Target, a HEPN domain-containing protein: MPINLDDLRANIDEYIEVDEMAFKRGKYNSALIMYFKALVGICDYIIKKELNLEPKNHGERFSILRRYYPDLYRTVDKFFNFYRDAYERRITKREVGELRNEVLRLTDRIR

Starting design, a 68-residue minibinder: MTLARAYEIFGELAVEVLRRHGGREEPSEDARREIRSIVARSPDASRFIDPLIEELIADAATEVRRRA

This is the structural model for those sequences.
Amino acid sequence: MPINLDDLRANIDEYIEVDEMAFKRGKYNSALIMYFKALVGICDYIIKKELNLEPKNHGERFSILRRYYPDLYRTVDKFFNFYRDAYERRITKREVGELRNEVLRLTDRIR
Amino acid sequence: MTLARAYEIFGELAVEVLRRHGGREEPSEDARREIRSIVARSPDASRFIDPLIEELIADAATEVRRRA
Repeated sequence: MPINLDDLRANIDEYIEVDEMAFKRGKYNSALIMYFKALVGICDYIIKKELNLEPKNHGERFSILRRYYPDLYRTVDKFFNFYRDAYERRITKREVGELRNEVLRLTDRIR
Repeated sequence: MTLARAYEIFGELAVEVLRRHGGREEPSEDARREIRSIVARSPDASRFIDPLIEELIADAATEVRRRA
């Protein structure tokens, strides 16, 4: 079933709430992964609202961002690298903090 | 080449592999092995994509089902 904008927003808010708790507790790998999910949720919100498109996976999302939102694409690519790294190493507080700050900044854009 | 772009490219290749193996609901082990082989033959992509390979295959399988 297609998700509407209100449900997308609710999912983003839920991810952020859980992530703030994980970040506070020093669980940086988990927080990084969940903040990245919040980031891509924000991208999906923007894409649905402005283009009426619904990316179904990372690849489709990257294709749309590359074509229509190049600055956002570069941001997402940067943090996709941290997301990949979370499978292979310990993520630092600073790295999670960078992603957290971007998520919070972009959340204001979708209000 | 960025990680996001590599993911796009190999995701499309994975869709092609899955379709050649019949577009099954669950990717066969032969299809998974072929996708891993294609990624492994590209040294730059292998370094970037290996930790994400299961997500890439899952995304491709979803895309094959969506197009069906």

The site is mostly helical. The target presents aromatic side chains (His58, Phe62, Tyr73, Phe80, Tyr83, Tyr87) among charged ones (Glu60, Arg66, Asp77, Arg84), and the binder meets them mainly with helices 1 and 3. All structures and outcomes here are predictions, untested by experiment. Each mutant alters the current lead, the best binder so far, which at first is the starting design.

## Mutant 1

Neither Gly11 in helix 1 nor Ser46 in a loop touches the target steadily. What does Gly11→Met + Ser46→Gly do?

Result: Computed binding goes up, and both mutations carry forward. Met11 rests against the target's Asn57 and Gly59, while Gly46 makes no lasting contact. The binder's Glu8 gains a hydrogen bond to target Tyr73, and packing around target Arg84 shifts. Methionine may fill empty space and glycine may relax the loop, but their effects cannot be separated.

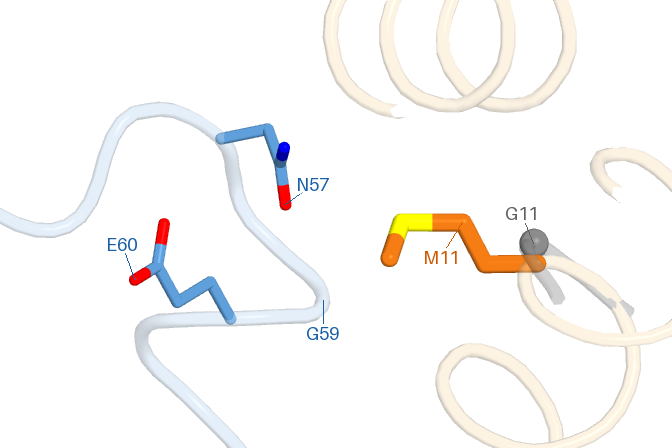
Gly11→Met beside target Asn57, Gly59 and Glu60, with the old residue gray, the new one orange and the target's residues blue. Throughout, dashed lines are the polar contacts of just the one model drawn; the discussion ignores those that don't recur across predictions.

## Mutant 2

The binder's Arg5 (helix 1) lies against target Arg66 and has a backbone hydrogen bond to target Tyr73. The binder's own Arg66 (helix 3) touches target Lys56 and forms a salt bridge with target Glu60. How does Arg5→Gln + Arg66→Tyr fare?

Result: It underperforms badly in silico. Gln5 only grazes target Tyr73, and Tyr66 finds no steady partner. Losing the salt bridge and the backbone bond could both contribute.

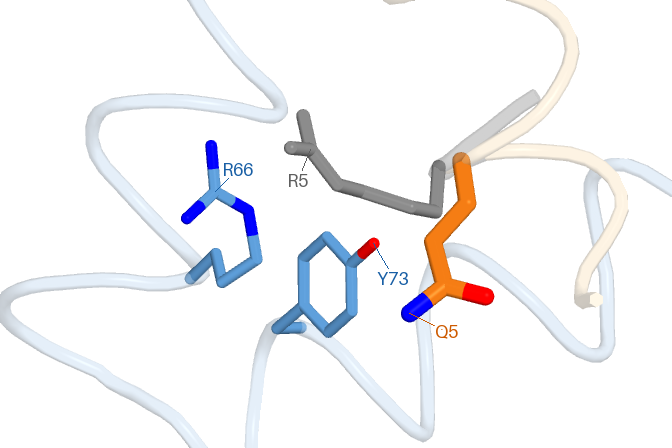
Arg5→Gln near target Arg66 and Tyr73.

## Mutant 3

Leu3 in helix 1 nestles against the target's Phe80, Asn81 and Arg84, and its backbone hydrogen-bonds to Asp77. What follows from Leu3→Phe?

Result: Computed binding goes down sharply. Phe3 keeps the backbone bond and the Phe80 contact but loses Asn81 and Arg84, and the binder's Tyr7 comes away from target Phe80. The rigid ring probably fits this space poorly.

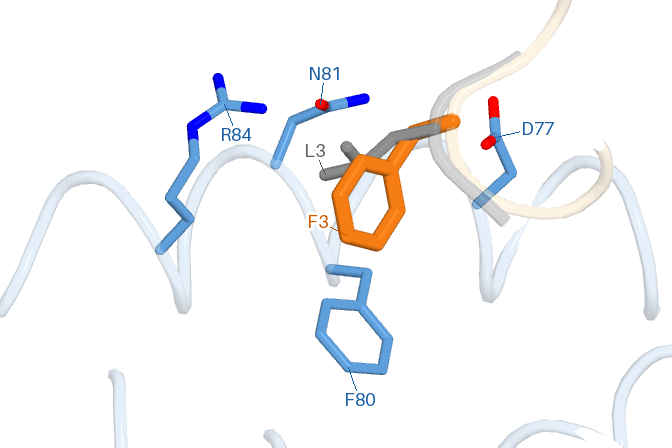
Leu3→Phe among target Asp77, Phe80, Asn81 and Arg84.

## Mutant 4

In helix 3, Pro51 touches target Tyr87, while Glu63 hydrogen-bonds to target Asn57 and lies near the like charge of target Glu60. What happens with Pro51→Val + Glu63→Tyr?

Result: The mutant underperforms by a wide margin in silico. It cannot be placed reliably on the target, so there are no new contacts to interpret. Proline may shape the start of the helix, and the glutamate's hydrogen bond may help position it.

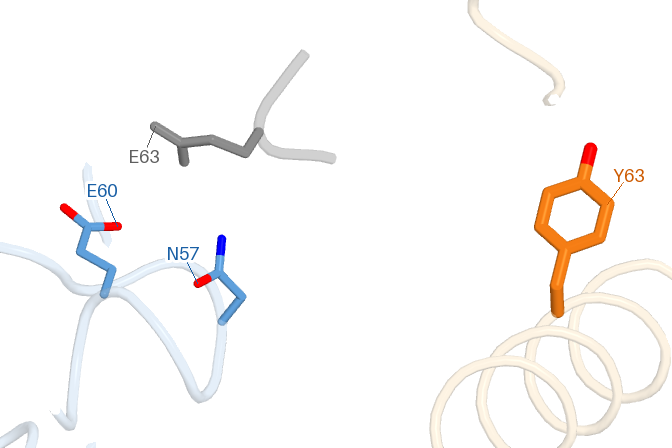
Glu63→Tyr, overlaid on the current lead's pose, near target Asn57 and Glu60.

## Mutant 5

Met11 in helix 1 covers the target's Asn57 and Gly59. How does Met11→Arg compare?

Result: Computed binding goes down. Arg11 retains only the Asn57 contact, and hydrogen bonds disappear between binder Glu8 and target Tyr73 and between binder Asp59 and the backbone of target His58. A longer, charged side chain may unsettle its neighbours.

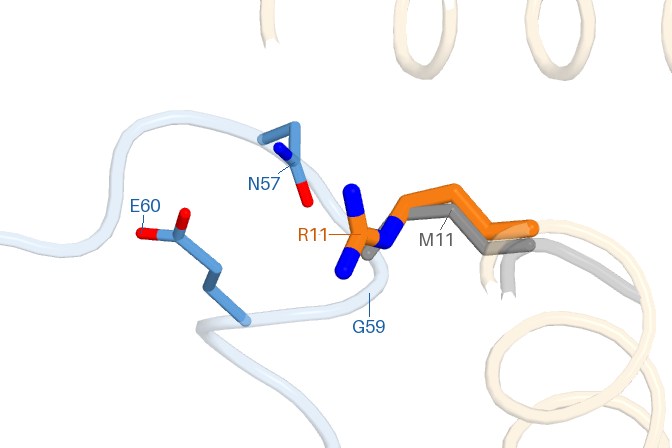
Met11→Arg beside target Asn57, Gly59 and Glu60.

## Mutant 6

Leu3 contacts the target's Asp77, Phe80, Asn81 and Arg84, and the binder's loop residue Arg47 sits near the positive charge of that same Arg84. What comes of Leu3→Tyr + Arg47→Trp?

Result: In silico, the pair underperforms heavily. Trp47 gains packing against target Phe80 and Arg84 and a backbone hydrogen bond to the latter, but Tyr3 loses contact with both. Given the result with Phe3, a ring at position 3 is the likelier culprit, although Trp47 is not tested alone.

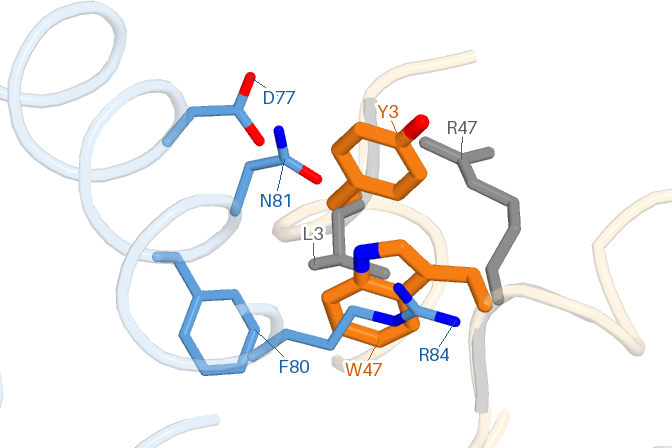
Leu3→Tyr + Arg47→Trp around target Asp77, Phe80, Asn81 and Arg84.

## Mutant 7

Ile49, in the loop before helix 3, leans on the target's Arg84, Tyr87 and Glu88. What is the effect of Ile49→Pro?

Result: This mutant outperforms the current lead in silico and takes its place. Pro49 keeps the Arg84 and Glu88 contacts and gives up Tyr87, while the backbone of binder Arg47 gains a hydrogen bond to target Arg84. Proline restricts the backbone and may hold the loop in a shape suited to that bond.

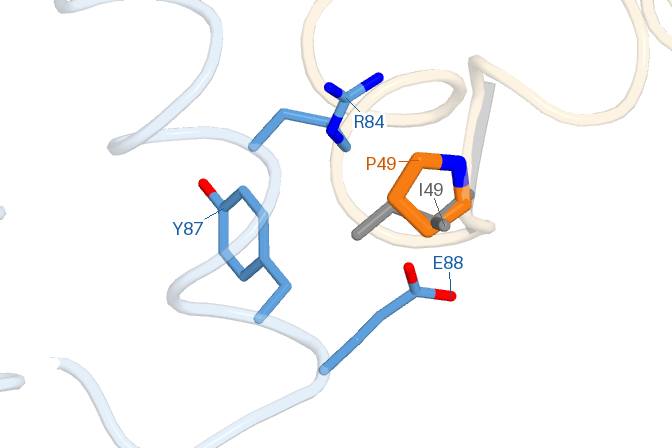
Ile49→Pro next to target Arg84, Tyr87 and Glu88.

## Mutant 8

Glu8 (helix 1) touches the target's Phe62 and Ser63, forms a salt bridge with its Arg66 and hydrogen-bonds to its Tyr73. Glu55 (helix 3) hydrogen-bonds to target His58, Tyr83 and Tyr87. Where does Glu8→Tyr + Glu55→Met take the design?

Result: Computed binding goes down steeply. Tyr8 lies against target Gly59 and Ser63, and Met55 against target His58, Phe80 and Tyr83, but the polar bonds are gone. Packing apparently cannot replace carboxylates that pair with the target's charged and polar groups.

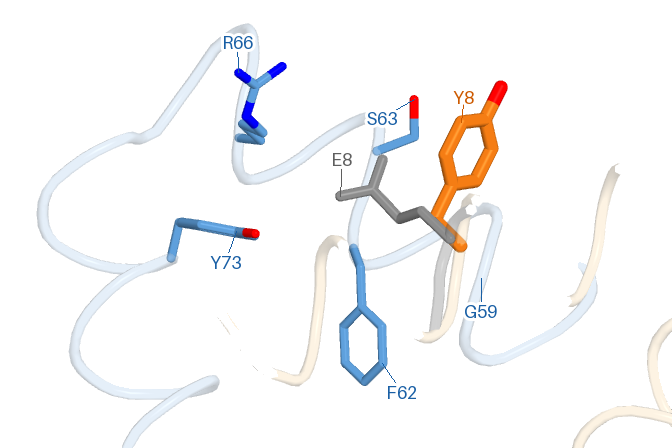
Glu8→Tyr with target Gly59, Phe62, Ser63, Arg66 and Tyr73.

## Mutant 9

Phe10 in helix 1 has no steady target partner, and Thr62 in helix 3 just brushes target Lys56. What does Phe10→Leu + Thr62→Glu do?

Result: Computed binding is about level, so the current lead stays. Leu10 remains out of contact, Glu62 only skims target Lys56 and Asn57, and binder Met11 slips off target Gly59. Both mutated positions seem peripheral.

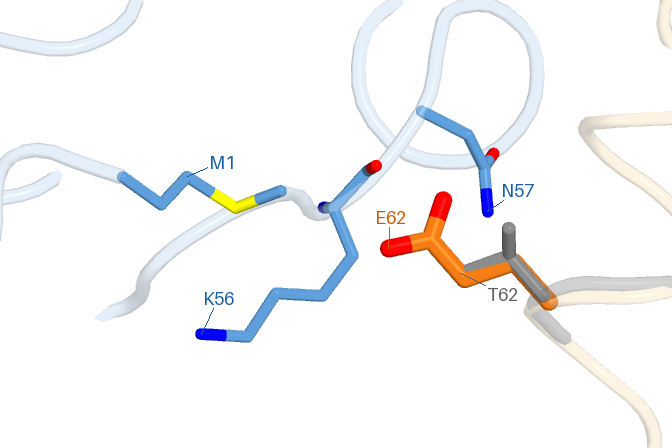
Thr62→Glu near target Lys56 and Asn57.

## Mutant 10

The loop residue Glu26 makes no lasting target contact, while Thr62 grazes target Lys56. How does Glu26→His + Thr62→Glu perform?

Result: It roughly ties in silico and is not kept. His26 finds no partner, and Glu62 still scarcely reaches Lys56, which probably explains the indifference. Binder Met11 again loses target Gly59.

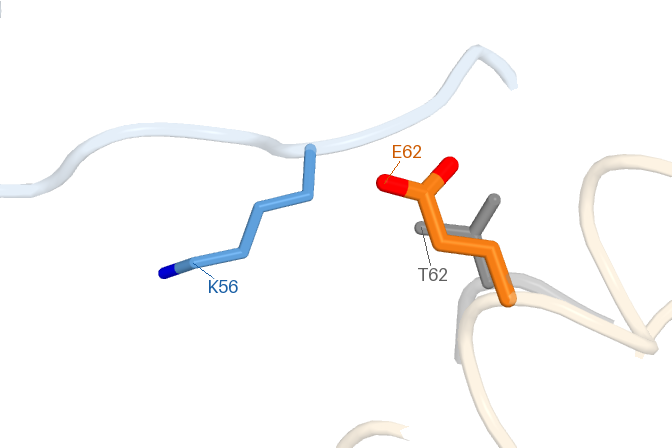
Thr62→Glu beside target Lys56.

## Mutant 11

Thr2, just before helix 1, hydrogen-bonds to target Tyr73 and touches target Asp77. Arg5 bonds to the same tyrosine through its backbone and abuts the like-charged target Arg66. What happens with Thr2→Arg + Arg5→Glu?

Result: Computed binding hardly moves, and the current lead stands. Arg2 trades the hydrogen bond for a salt bridge with target Asp77 but approaches the positive target Arg74. Glu5 keeps the backbone bond without pairing with target Arg66. Gains and losses may cancel.

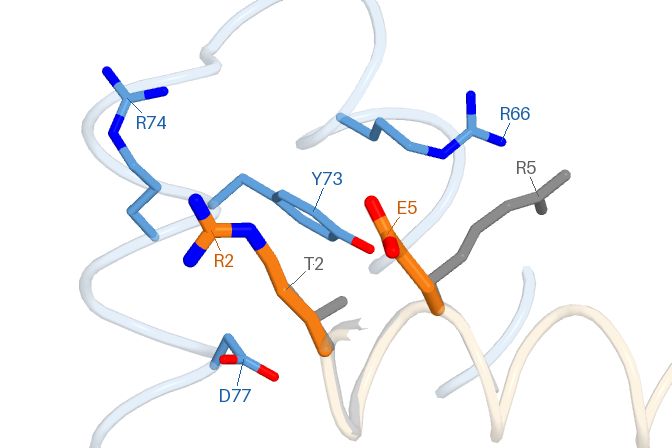
Thr2→Arg + Arg5→Glu with target Arg66, Tyr73, Arg74 and Asp77.

## Mutant 12

Tyr7 in helix 1 sits among the target's His58, Gly59, Phe62 and Phe80, and Glu55 hydrogen-bonds to target His58, Tyr83 and Tyr87. How does Tyr7→Phe + Glu55→Asp fare?

Result: It underperforms in silico. Phe7 keeps the same neighbours, whereas Asp55 loses the hydrogen bonds and only brushes the target's tyrosines. Aspartate is probably too short despite its matching charge, though the missing Tyr7 hydroxyl could also matter.

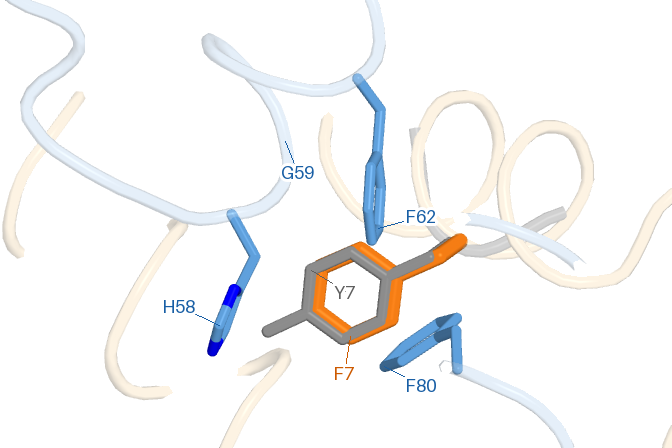
Tyr7→Phe among target His58, Gly59, Phe62 and Phe80.

## Mutant 13

Thr62 makes only glancing contact with target Lys56. What does Thr62→Glu do by itself?

Result: Computed binding is essentially unchanged, and the mutation is left behind. Glu62 forms no salt bridge with the lysine. Binder Met11 once more loses target Gly59, suggesting that this contact alone matters little.

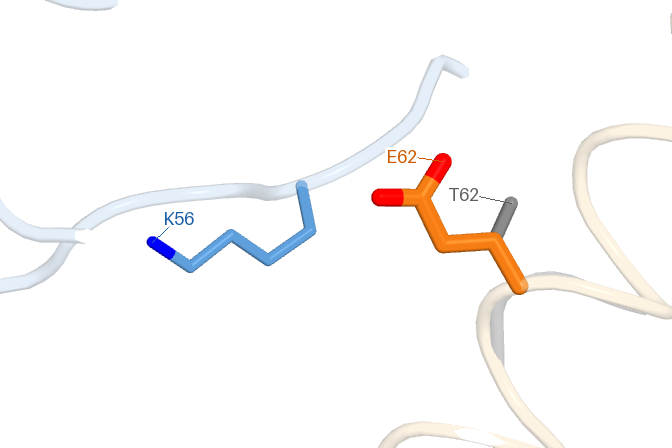
Thr62→Glu with target Lys56.

## Mutant 14

Asp59 in helix 3 touches target Asn57 and hydrogen-bonds to the backbone of target His58. What follows from Asp59→Val?

Result: Computed binding goes down. Val59 still touches Asn57, but its side chain cannot hydrogen-bond. Binder Tyr7 also loses target Gly59, and binder Glu8 loses target Phe62 and Tyr73, so the aspartate may help seat both helices.

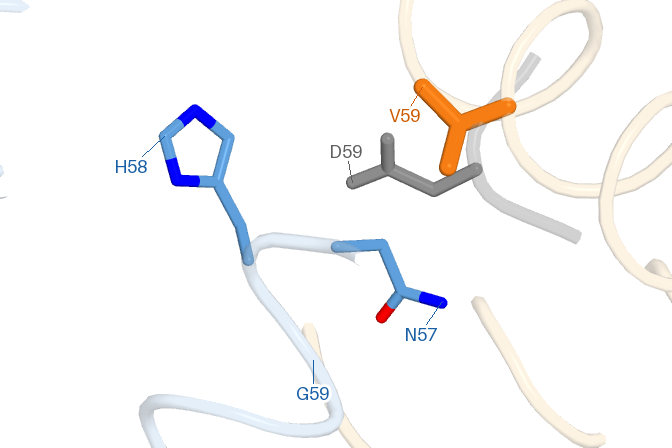
Asp59→Val beside target Asn57, His58 and Gly59.

## Mutant 15

Thr2 hydrogen-bonds to target Tyr73 and touches target Asp77, while Tyr7 meets the target's His58, Gly59, Phe62 and Phe80. How does Thr2→Leu + Tyr7→Met compare?

Result: The double mutant underperforms in silico. Leu2 keeps its neighbours but loses the hydrogen bond, and Met7 no longer reaches Gly59. Since the Arg2 mutant loses that bond at no net cost, removing the ring at position 7 is the more plausible cause.

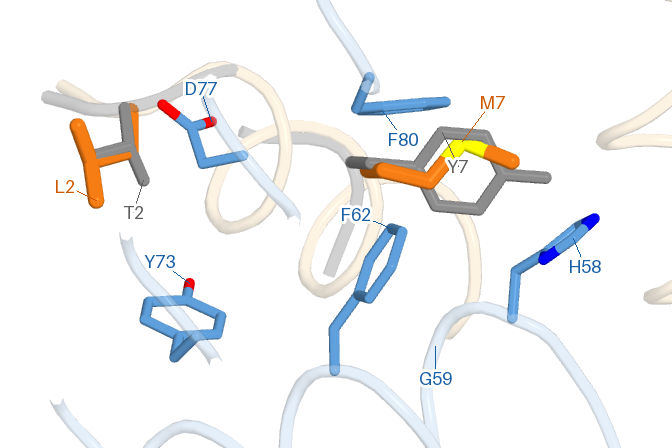
Thr2→Leu + Tyr7→Met with target His58, Gly59, Phe62, Tyr73, Asp77 and Phe80.

## Mutant 16

Leu3 fits against the target's Phe80, Asn81 and Arg84, with its backbone bonded to Asp77. What is the effect of Leu3→Ile?

Result: Computed binding goes down. Ile3 keeps the same partners, so the contacts do not explain the drop. Branching closer to the backbone may suit the helix or the local fit less well.

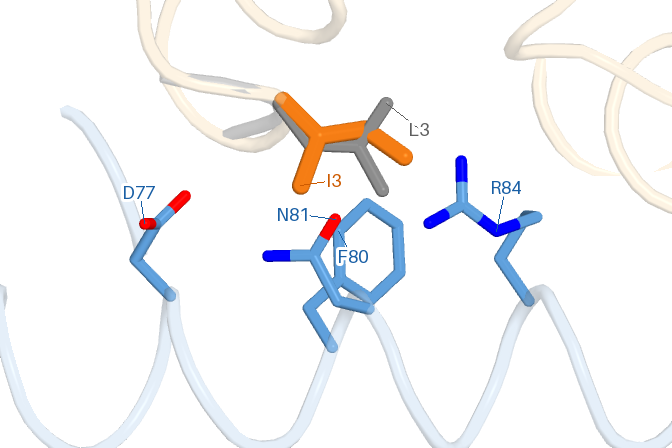
Leu3→Ile among target Asp77, Phe80, Asn81 and Arg84.

## What the target wants

The best design is mutant 7, which carries Gly11→Met + Ser46→Gly + Ile49→Pro. It far outperforms the starting design in silico, and its interface is predicted with confidence.

Final sequence: MTLARAYEIFMELAVEVLRRHGGREEPSEDARREIRSIVARSPDAGRFPDPLIEELIADAATEVRRRA

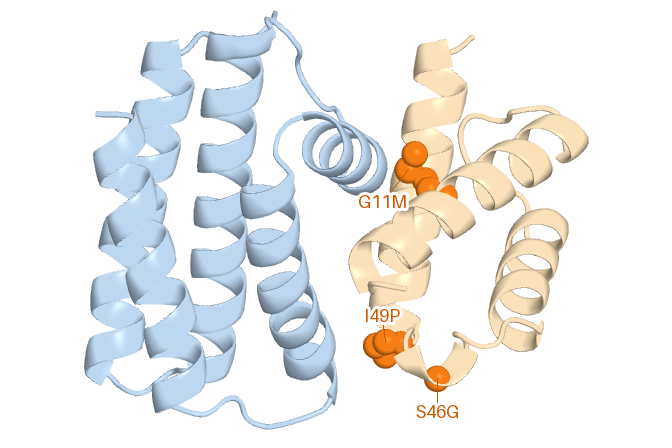
The final complex, with the target pale blue, the binder pale orange and the side chains that differ from the start as orange spheres.

On binder helix 1, the predictions favor leucine at position 3 and probably an aromatic ring at 7, both against target Phe80, with methionine over arginine at 11. In the loop they favor proline at 49, alongside Gly46, whose contribution is not separated from that of Met11.

Around this packing, they favor binder carboxylates with specific partners: Glu8 for target Arg66 and Tyr73, Glu55 for target His58, Tyr83 and Tyr87, and Asp59 for the backbone of target His58. Of these, only Asp59 is tested alone. The binder's Pro51, Glu63 and Arg66 also seem worth keeping, on the evidence of paired mutations, while positions 10, 26 and 62 tolerate the changes tried.

The predictions argue against rings or isoleucine at position 3, a shorter acid at 55, and trading hydrogen bonds or salt bridges for hydrophobic bulk, even on a site this rich in aromatic residues.